Mutating a nanobody against an ArnR1-like winged helix protein

The target is an ArnR1-like winged helix-turn-helix domain-containing protein from the TACK group of archaea, and the sequence used here may be a single domain of it. The site spans helices and neighboring loops, with a hydrophobic surface next to a row of arginines.

Target sequence: MSVLMDAHLRILRRLERAGPEGVVASELIPDRVAREFVLKYLASKGLIVRRRKFRGERVFITTKGLVLLRDYGDGVT

The starting binder is a 119-residue nanobody (VHH): EVQLVESGGGVVQPGGSLRLSCAASGSTISDALMAWYRQAPGKQRELVALISFIGIIDSADSVKGRFTISRVNAKDTVYLQMNSLRPEDTALYYCYMLKITDEGGLDYWGQGTLVTVSS

Predicted structure:
């Protein structure tokens, strides 16, 4: 299992709140260079999926990402 | 209030070295992505080097092997060690910080420090 920081978990929680609609990538991280670097990392771990739509890129949390939030985040059930 | 203050710029001959510093105040950097960008006259701003939340480093191809980004979280300071400087490295160098909040990412930029490489 790869290293995650609170910053990564905050992104995943934001995506969880958005549900099946996902979030426009630029609304997650405004700077394009930083956004690419961070989202590439999360996608490489299978925690998010990136989809290019007719109006830009949207980002979705995966099932793996949701499970990880339950295990690593502050969401106690 | 968050501020980033760069220092260490100056005039140096080709082949020389400089170390840039960026001190953060009003925020810690331990959970931040930190980067150095540069902008030469008439050109667009470009990434020089980046150090991620987890310590992964990326650099522009043009500076690989010559420039090294590092951070000292206890001092809330990020550095850029610049070696084997060339005239094409002449630019205004900006410190950048990304903080991720529950509401999204927040960008912070310094005012820049000028590096001039000339014979």
């Amino acid at each position: 299992m790869s290293v995650l920081m609170d910053a990564h978990l905050r992104i995943l929680r934001r995506l969880e709140r958005a549900g099946p609609e996902g979030v426009v990538a630029s609304e997650l991280i405004p700077d394009r260079v930083a956004r690419e670097f961070v989202l590439k990392y999360l996608a490489s771990k299978g925690l998010i999926v990136r989809r290019r739509k007719f109006r830009g890129e949207r980002v979705f949390i995966t099932t793996k990402g949701l499970v990880l939030l339950r295990d690593y985040g502050d969401g106690v059930t | 209030e968050v501020q980033l203050v760069e220092s260490g710029g100056g005039v140096v001959q080709p082949g020389g070295s400089l170390r840039l510093s960026c001190a953060a105040s009003g925020s810690t950097i331990s959970d931040a992505l930190m980067a150095w960008y540069r902008q030469a006259p008439g050109k667009q701003r470009e990434l020089v080097a980046l150090i991620s939340f987890i310590g992964i480093i990326d650099s522009a191809d043009s500076v690989k092997g010559r420039f090294t980004i590092s951070r000292v979280n206890a001092k809330d300071t990020v550095y850029l060690q610049m070696n084997s400087l060339r005239p094409e490295d002449t630019a205004l160098y900006y410190c950048y910080m990304l903080k991720i909040t529950d509401e999204g990412g927040l960008d912070y930029w310094g005012q820049g420090t000028l590096v001039t490489v000339s014979s």

All structures and binding effects described here are computed, and none has been measured. Numbering runs sequentially along each chain and follows no antibody scheme.

In the starting model, the binder's CDR2 loop covers target residues including Phe37, Val38 and Tyr41, while its framework meets target Asp31 and Val33. CDR3 lies along the target's Leu28 to Asp31 stretch and reaches the arginine-rich helix. Each variant adds one mutation to the parent sequence, the best design up to that point.

Gly105Phe, in CDR3, appears to compromise binding in the prediction. The glycine makes a backbone-to-backbone hydrogen bond with target Leu28, whereas phenylalanine rests against target Glu27 and Pro30 without that bond. Glycine may allow a backbone shape that a bulky residue cannot easily adopt, and it stays in the parent sequence.

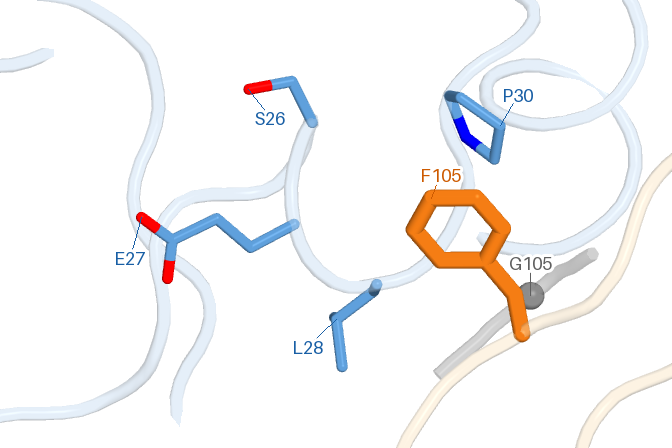
Gly105Phe, with the old side chain in gray, the new one in orange, and target Ser26, Glu27, Leu28 and Pro30 in blue. The close-ups each come from a single predicted structure, whose polar contacts are dashed; some don't hold up in repeat predictions, and the text doesn't count them.

Once Ile54Phe is in CDR2, affinity is expected to be much lower. Isoleucine sits against target Val3, Met5 and Tyr41. The ring keeps the latter two but trades Val3 for His8, which suggests that this patch suits a compact, branched side chain. Isoleucine stays.

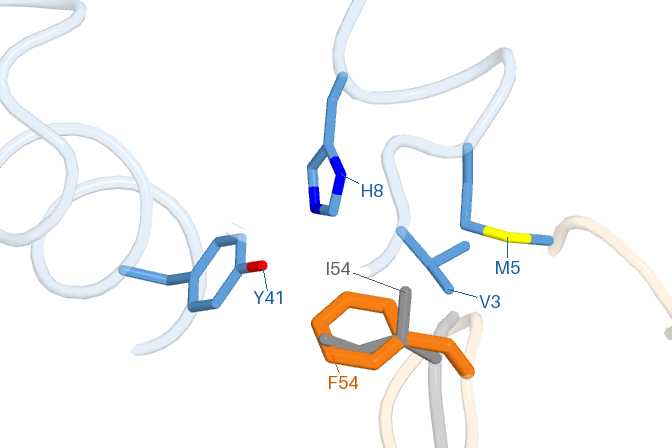
Ile54Phe beside target Val3, Met5, His8 and Tyr41.

Predicted engagement of the target strengthens with Met34Val, in CDR1. Neither side chain makes steady contact with the target, though binder Asp102 gains a salt bridge to target Arg10. Valine may alter the nanobody's internal packing, but the contacts do not settle the cause. This variant becomes the parent sequence.

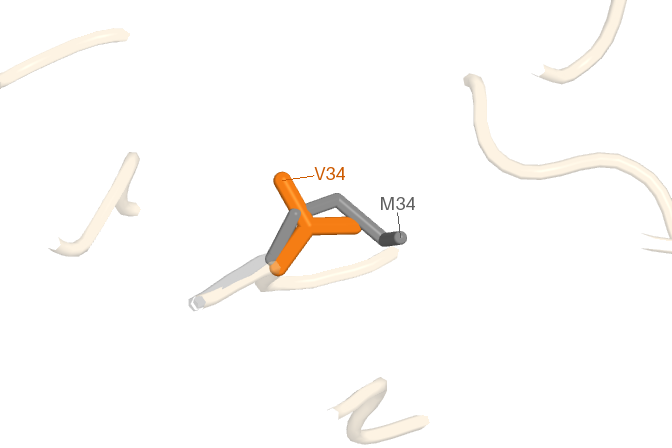
Met34Val, with no target residue near enough to be drawn.

The Tyr96Arg variant's computed affinity falls sharply. In the parent sequence, this CDR3 tyrosine lies against target Asp31 and Ala34. Arginine could in principle pair with that aspartate, but the variant cannot be placed reliably on the target. Loss of the ring's packing is a plausible cause, and tyrosine is kept.

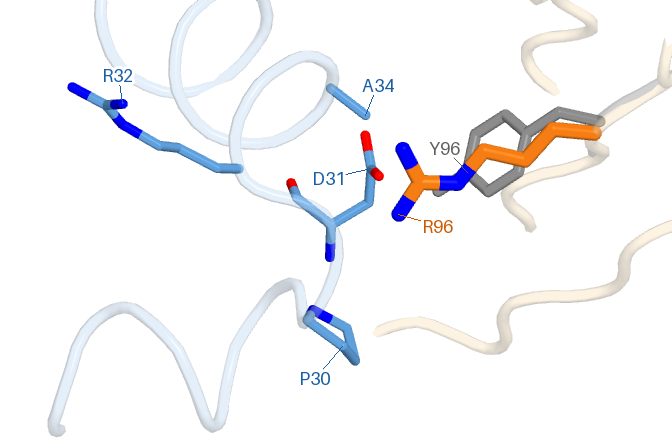
Tyr96Arg laid onto the parent's pose, near target Pro30, Asp31, Arg32 and Ala34.

Modeling suggests that with Glu103Asp, in CDR3, the binder retains about the same affinity. The glutamate's backbone hydrogen bond to target Arg14 gives way to a salt bridge between aspartate and target Arg17. One polar contact may simply offset the other, and the mutation is not carried forward.

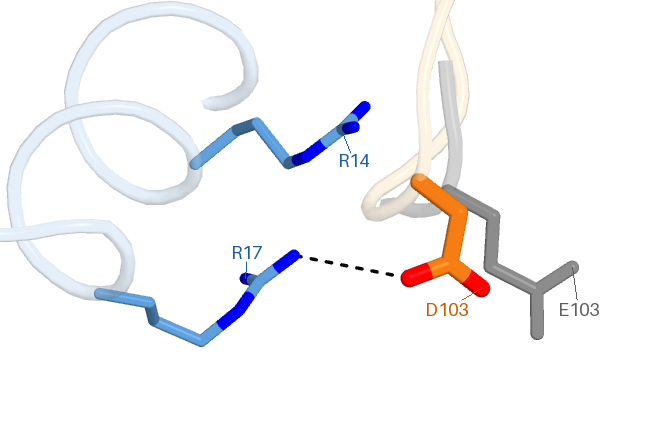
Glu103Asp with target Arg14 and Arg17.

In the predictions, Thr101Gly appears to boost binding. This CDR3 position only grazes target Arg10, before and after. Nearby, binder Glu103 exchanges its backbone hydrogen bond to target Arg14 for salt bridges with Arg14 and Arg17, while binder Asp102 loses its bridge to target Arg10. Glycine's flexibility may let the loop settle better along the helix. It joins Met34Val in the parent sequence.

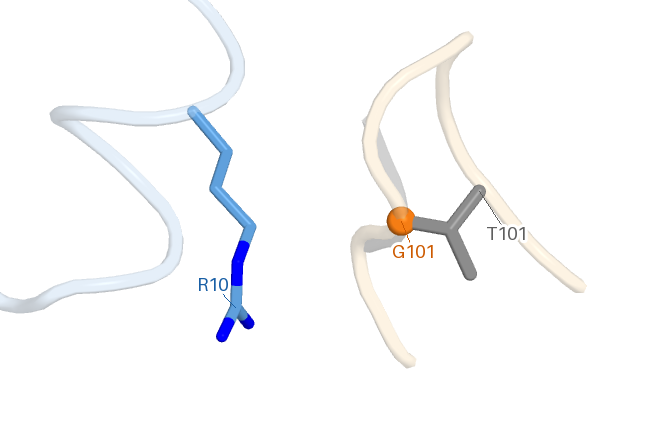
Thr101Gly next to target Arg10.

With Ile100Phe in CDR3, predicted affinity is much lower. Isoleucine nestles among target Ala7, Arg10, Ile11 and Ile29. Phenylalanine keeps these partners, also reaches Arg14 and Leu28, and hydrogen-bonds to Arg10 through its backbone, but binder Glu103 loses its salt bridge to target Arg14. The extra contacts may reflect crowding more than a good fit. Isoleucine remains.

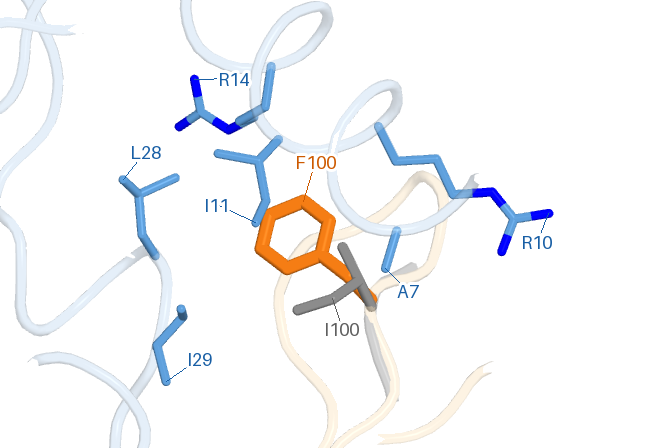
Ile100Phe among target Ala7, Arg10, Ile11, Arg14, Leu28 and Ile29.

With Asp102Tyr, also in CDR3, modeled engagement of the target intensifies. The backbone hydrogen bond to target Arg17 survives, and tyrosine now leans on that arginine too. Binder Glu103 gives up its salt bridge to Arg17 and regains a backbone hydrogen bond to target Arg14. Aromatic rings often pack well against arginine, which may explain the gain despite the lost negative charge. The parent sequence takes on Tyr102.

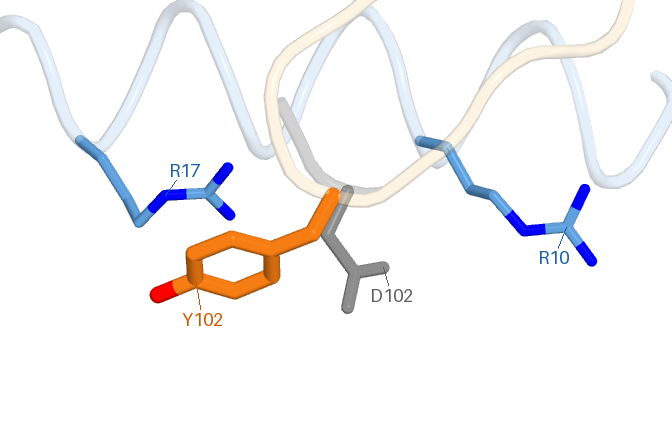
Asp102Tyr with target Arg10 and Arg17.

The Ile100Gln variant's predicted affinity drops steeply. In the current parent, isoleucine touches target Ala7, Arg10 and Ile11. Glutamine still touches Ala7 and Ile11, and forms hydrogen bonds with target Arg10 and the backbone of Leu28, while binder Tyr102 shifts its packing from target Arg17 to Arg10. The new bonds probably fail to repay the cost of putting an amide in a greasy spot, and the mutation is dropped.

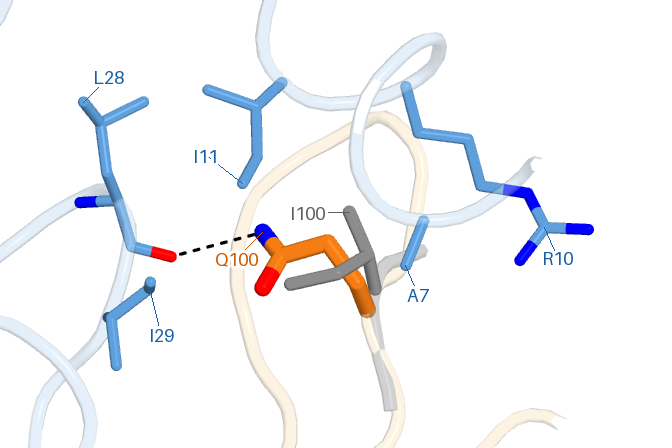
Ile100Gln among target Ala7, Arg10, Ile11, Leu28 and Ile29.

Modeling suggests that upon Asp58Phe, in CDR2, affinity holds roughly steady. Both side chains contact target Phe37. Binder Leu47 gains contact with that ring as well, while binder Leu33 loses touch with target Ala34. Pairing two aromatics seems to bring no net benefit here, and aspartate stays.

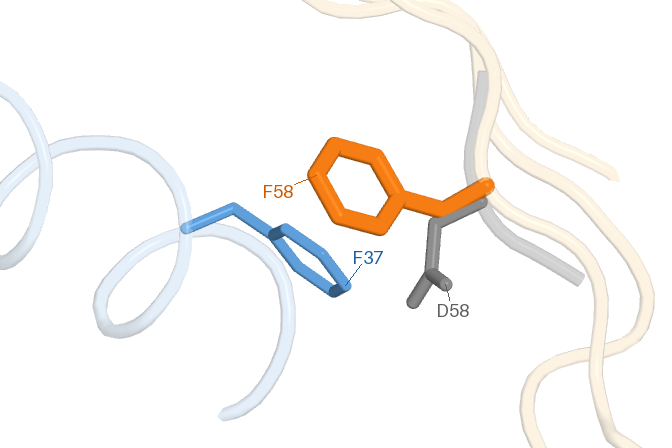
Asp58Phe beside target Phe37.

Ile100Phe, now tried in the parent that carries Tyr102, appears to weaken predicted binding. The ring loses target Ala7 and spreads onto Arg14, Leu28 and Ile29. Binder Asp31 gains a salt bridge to target Arg10, but binder Glu103 again loses its bridge to target Arg14. The penalty is smaller than before, yet the ring still seems to fit poorly and is not kept.

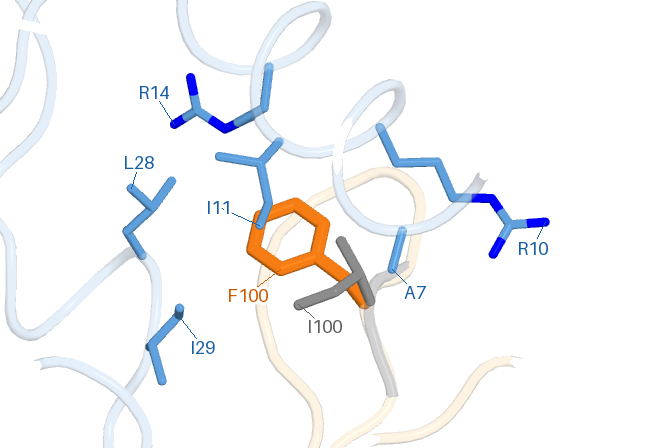
Ile100Phe in the Tyr102 background, with target Ala7, Arg10, Ile11, Arg14, Leu28 and Ile29.

Once Ile100Leu is in the sequence, affinity is expected to be far lower. No dependable pose emerges, so what becomes of the contacts with target Ala7, Arg10 and Ile11 is unknown. Leucine matches isoleucine in size and is similarly hydrophobic, which suggests that the position of the branch matters. The parent sequence is unchanged.

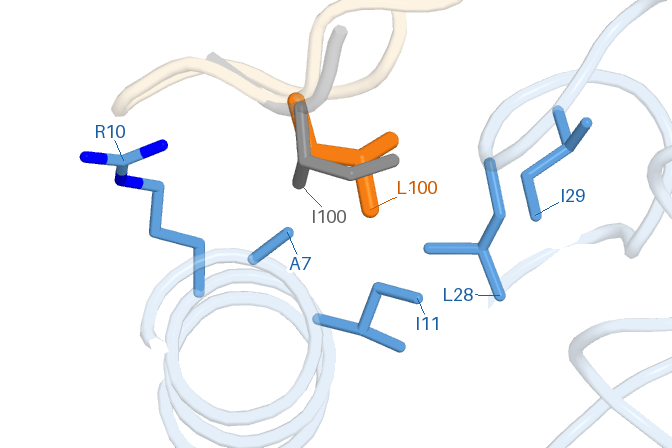
Ile100Leu with target Ala7, Arg10, Ile11, Leu28 and Ile29.

With Phe53Leu, in CDR2, computed engagement of the target wanes. Leucine touches the same target residues as phenylalanine, namely Ala7, His8 and Val38, while some CDR3 contacts rearrange. The broad, flat ring probably covers this patch more fully, and it is retained.

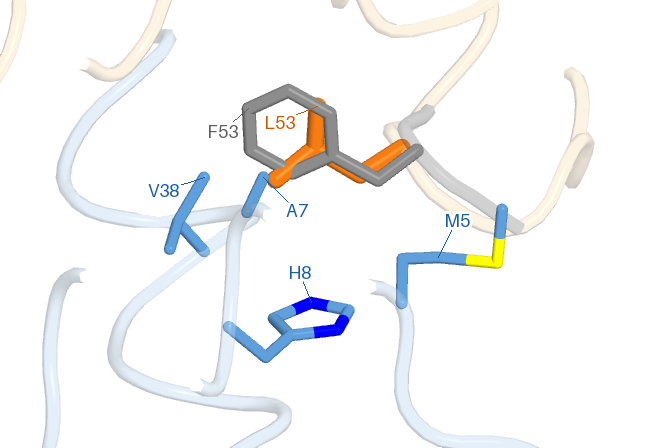
Phe53Leu against target Met5, Ala7, His8 and Val38.

The Asp107Glu variant's predicted affinity is essentially maintained. Either acid at this CDR3 position rests on target Pro30 and hydrogen-bonds to the backbone of target Asp31. The longer glutamate adds packing against that aspartate but also brings like charges close, so the effects may cancel. The parent keeps Asp107.

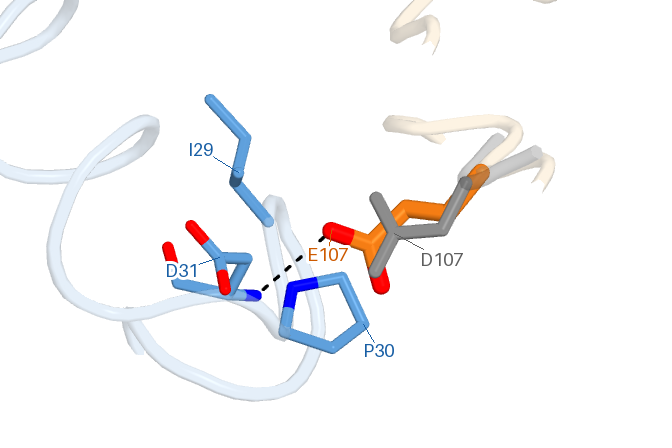
Asp107Glu near target Ile29, Pro30 and Asp31.

Modeling suggests that Glu103Asp, repeated in the current parent, leaves affinity about where it is. The shorter side chain loses the salt bridge to target Arg14, while the backbone hydrogen bond to it persists. That bridge therefore seems to contribute little alone, so its loss is unlikely to explain the Ile100Phe results fully. Glutamate stays.

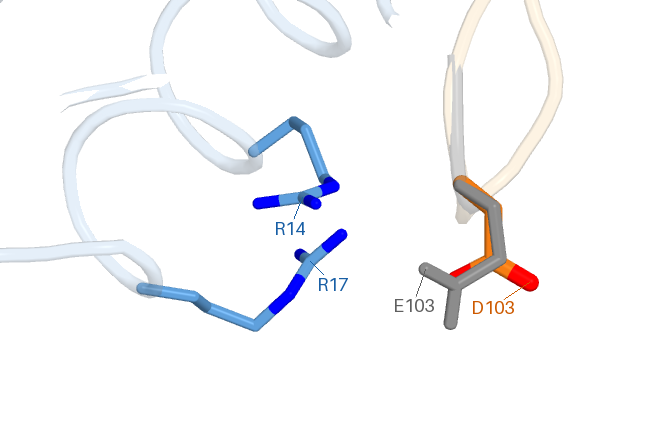
Glu103Asp in the Tyr102 background, with target Arg14 and Arg17.

In the prediction, Ile100His appears to compromise binding severely. Isoleucine at this CDR3 position sits against target Ala7, Arg10 and Ile11, but the histidine variant's placement is too uncertain to show what replaces those contacts. A flat, polar ring probably matches this spot in neither shape nor chemistry, in line with the phenylalanine, glutamine and leucine variants. The parent sequence keeps isoleucine.

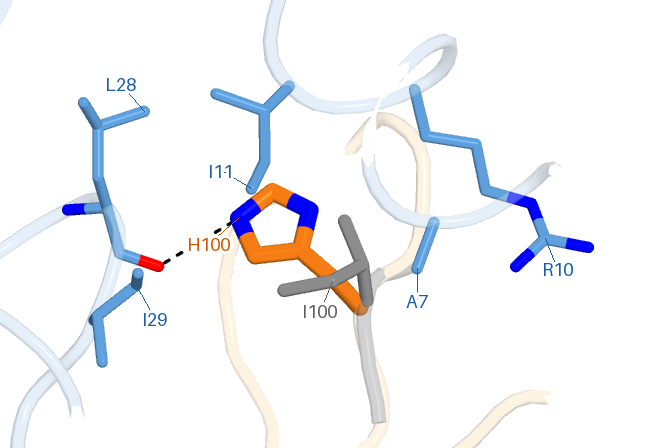
Ile100His with target Ala7, Arg10, Ile11, Leu28 and Ile29.

Once Asp31Ser is in the binder's CDR1, affinity is expected to be about the same. Aspartate only brushes target Ala7 and Arg10, and serine has no lasting contact, as is common at the rim of an interface. Binder Ile100 gains a backbone hydrogen bond to target Arg10 without evident benefit, and the mutation is not adopted.

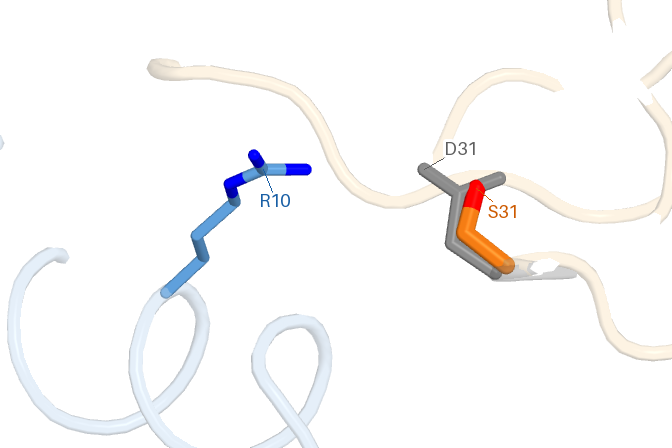
Binder mutation Asp31Ser near target Arg10.

The best design overall carries Met34Val, Thr101Gly and Asp102Tyr. It is predicted to bind far better than the starting nanobody, and its interface is modeled with confidence.

Final sequence: EVQLVESGGGVVQPGGSLRLSCAASGSTISDALVAWYRQAPGKQRELVALISFIGIIDSADSVKGRFTISRVNAKDTVYLQMNSLRPEDTALYYCYMLKIGYEGGLDYWGQGTLVTVSS

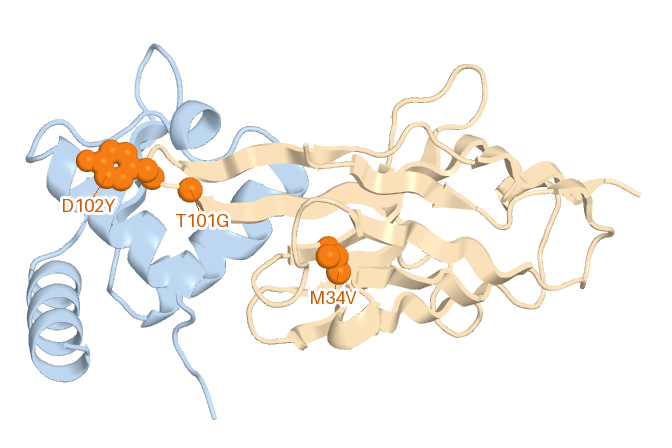
The final complex, with the target in pale blue, the binder in pale orange and the side chains that differ from the start as orange spheres.

Against this target, the predictions favor closely fitted hydrophobic side chains. On the binder, that means Ile100 against target Ala7, Arg10 and Ile11, aromatic Phe53 over target Ala7, His8 and Val38, compact Ile54 by target Val3, Met5 and Tyr41, and Tyr96 against target Asp31 and Ala34. Along the arginine-rich helix, they favor glycine at binder position 101 and tyrosine at 102, lying on target Arg17. They also prefer glycine to phenylalanine at 105, where the two backbones meet, and valine to methionine at 34, away from direct contact.

Binder positions 31, 58, 103 and 107 tolerate the mutations tried, with either acid serving at the latter two. The predictions argue against phenylalanine at 54 or 105, leucine at 53 and arginine at 96. They argue most consistently against replacing Ile100, where larger, more polar and differently branched side chains all lose ground.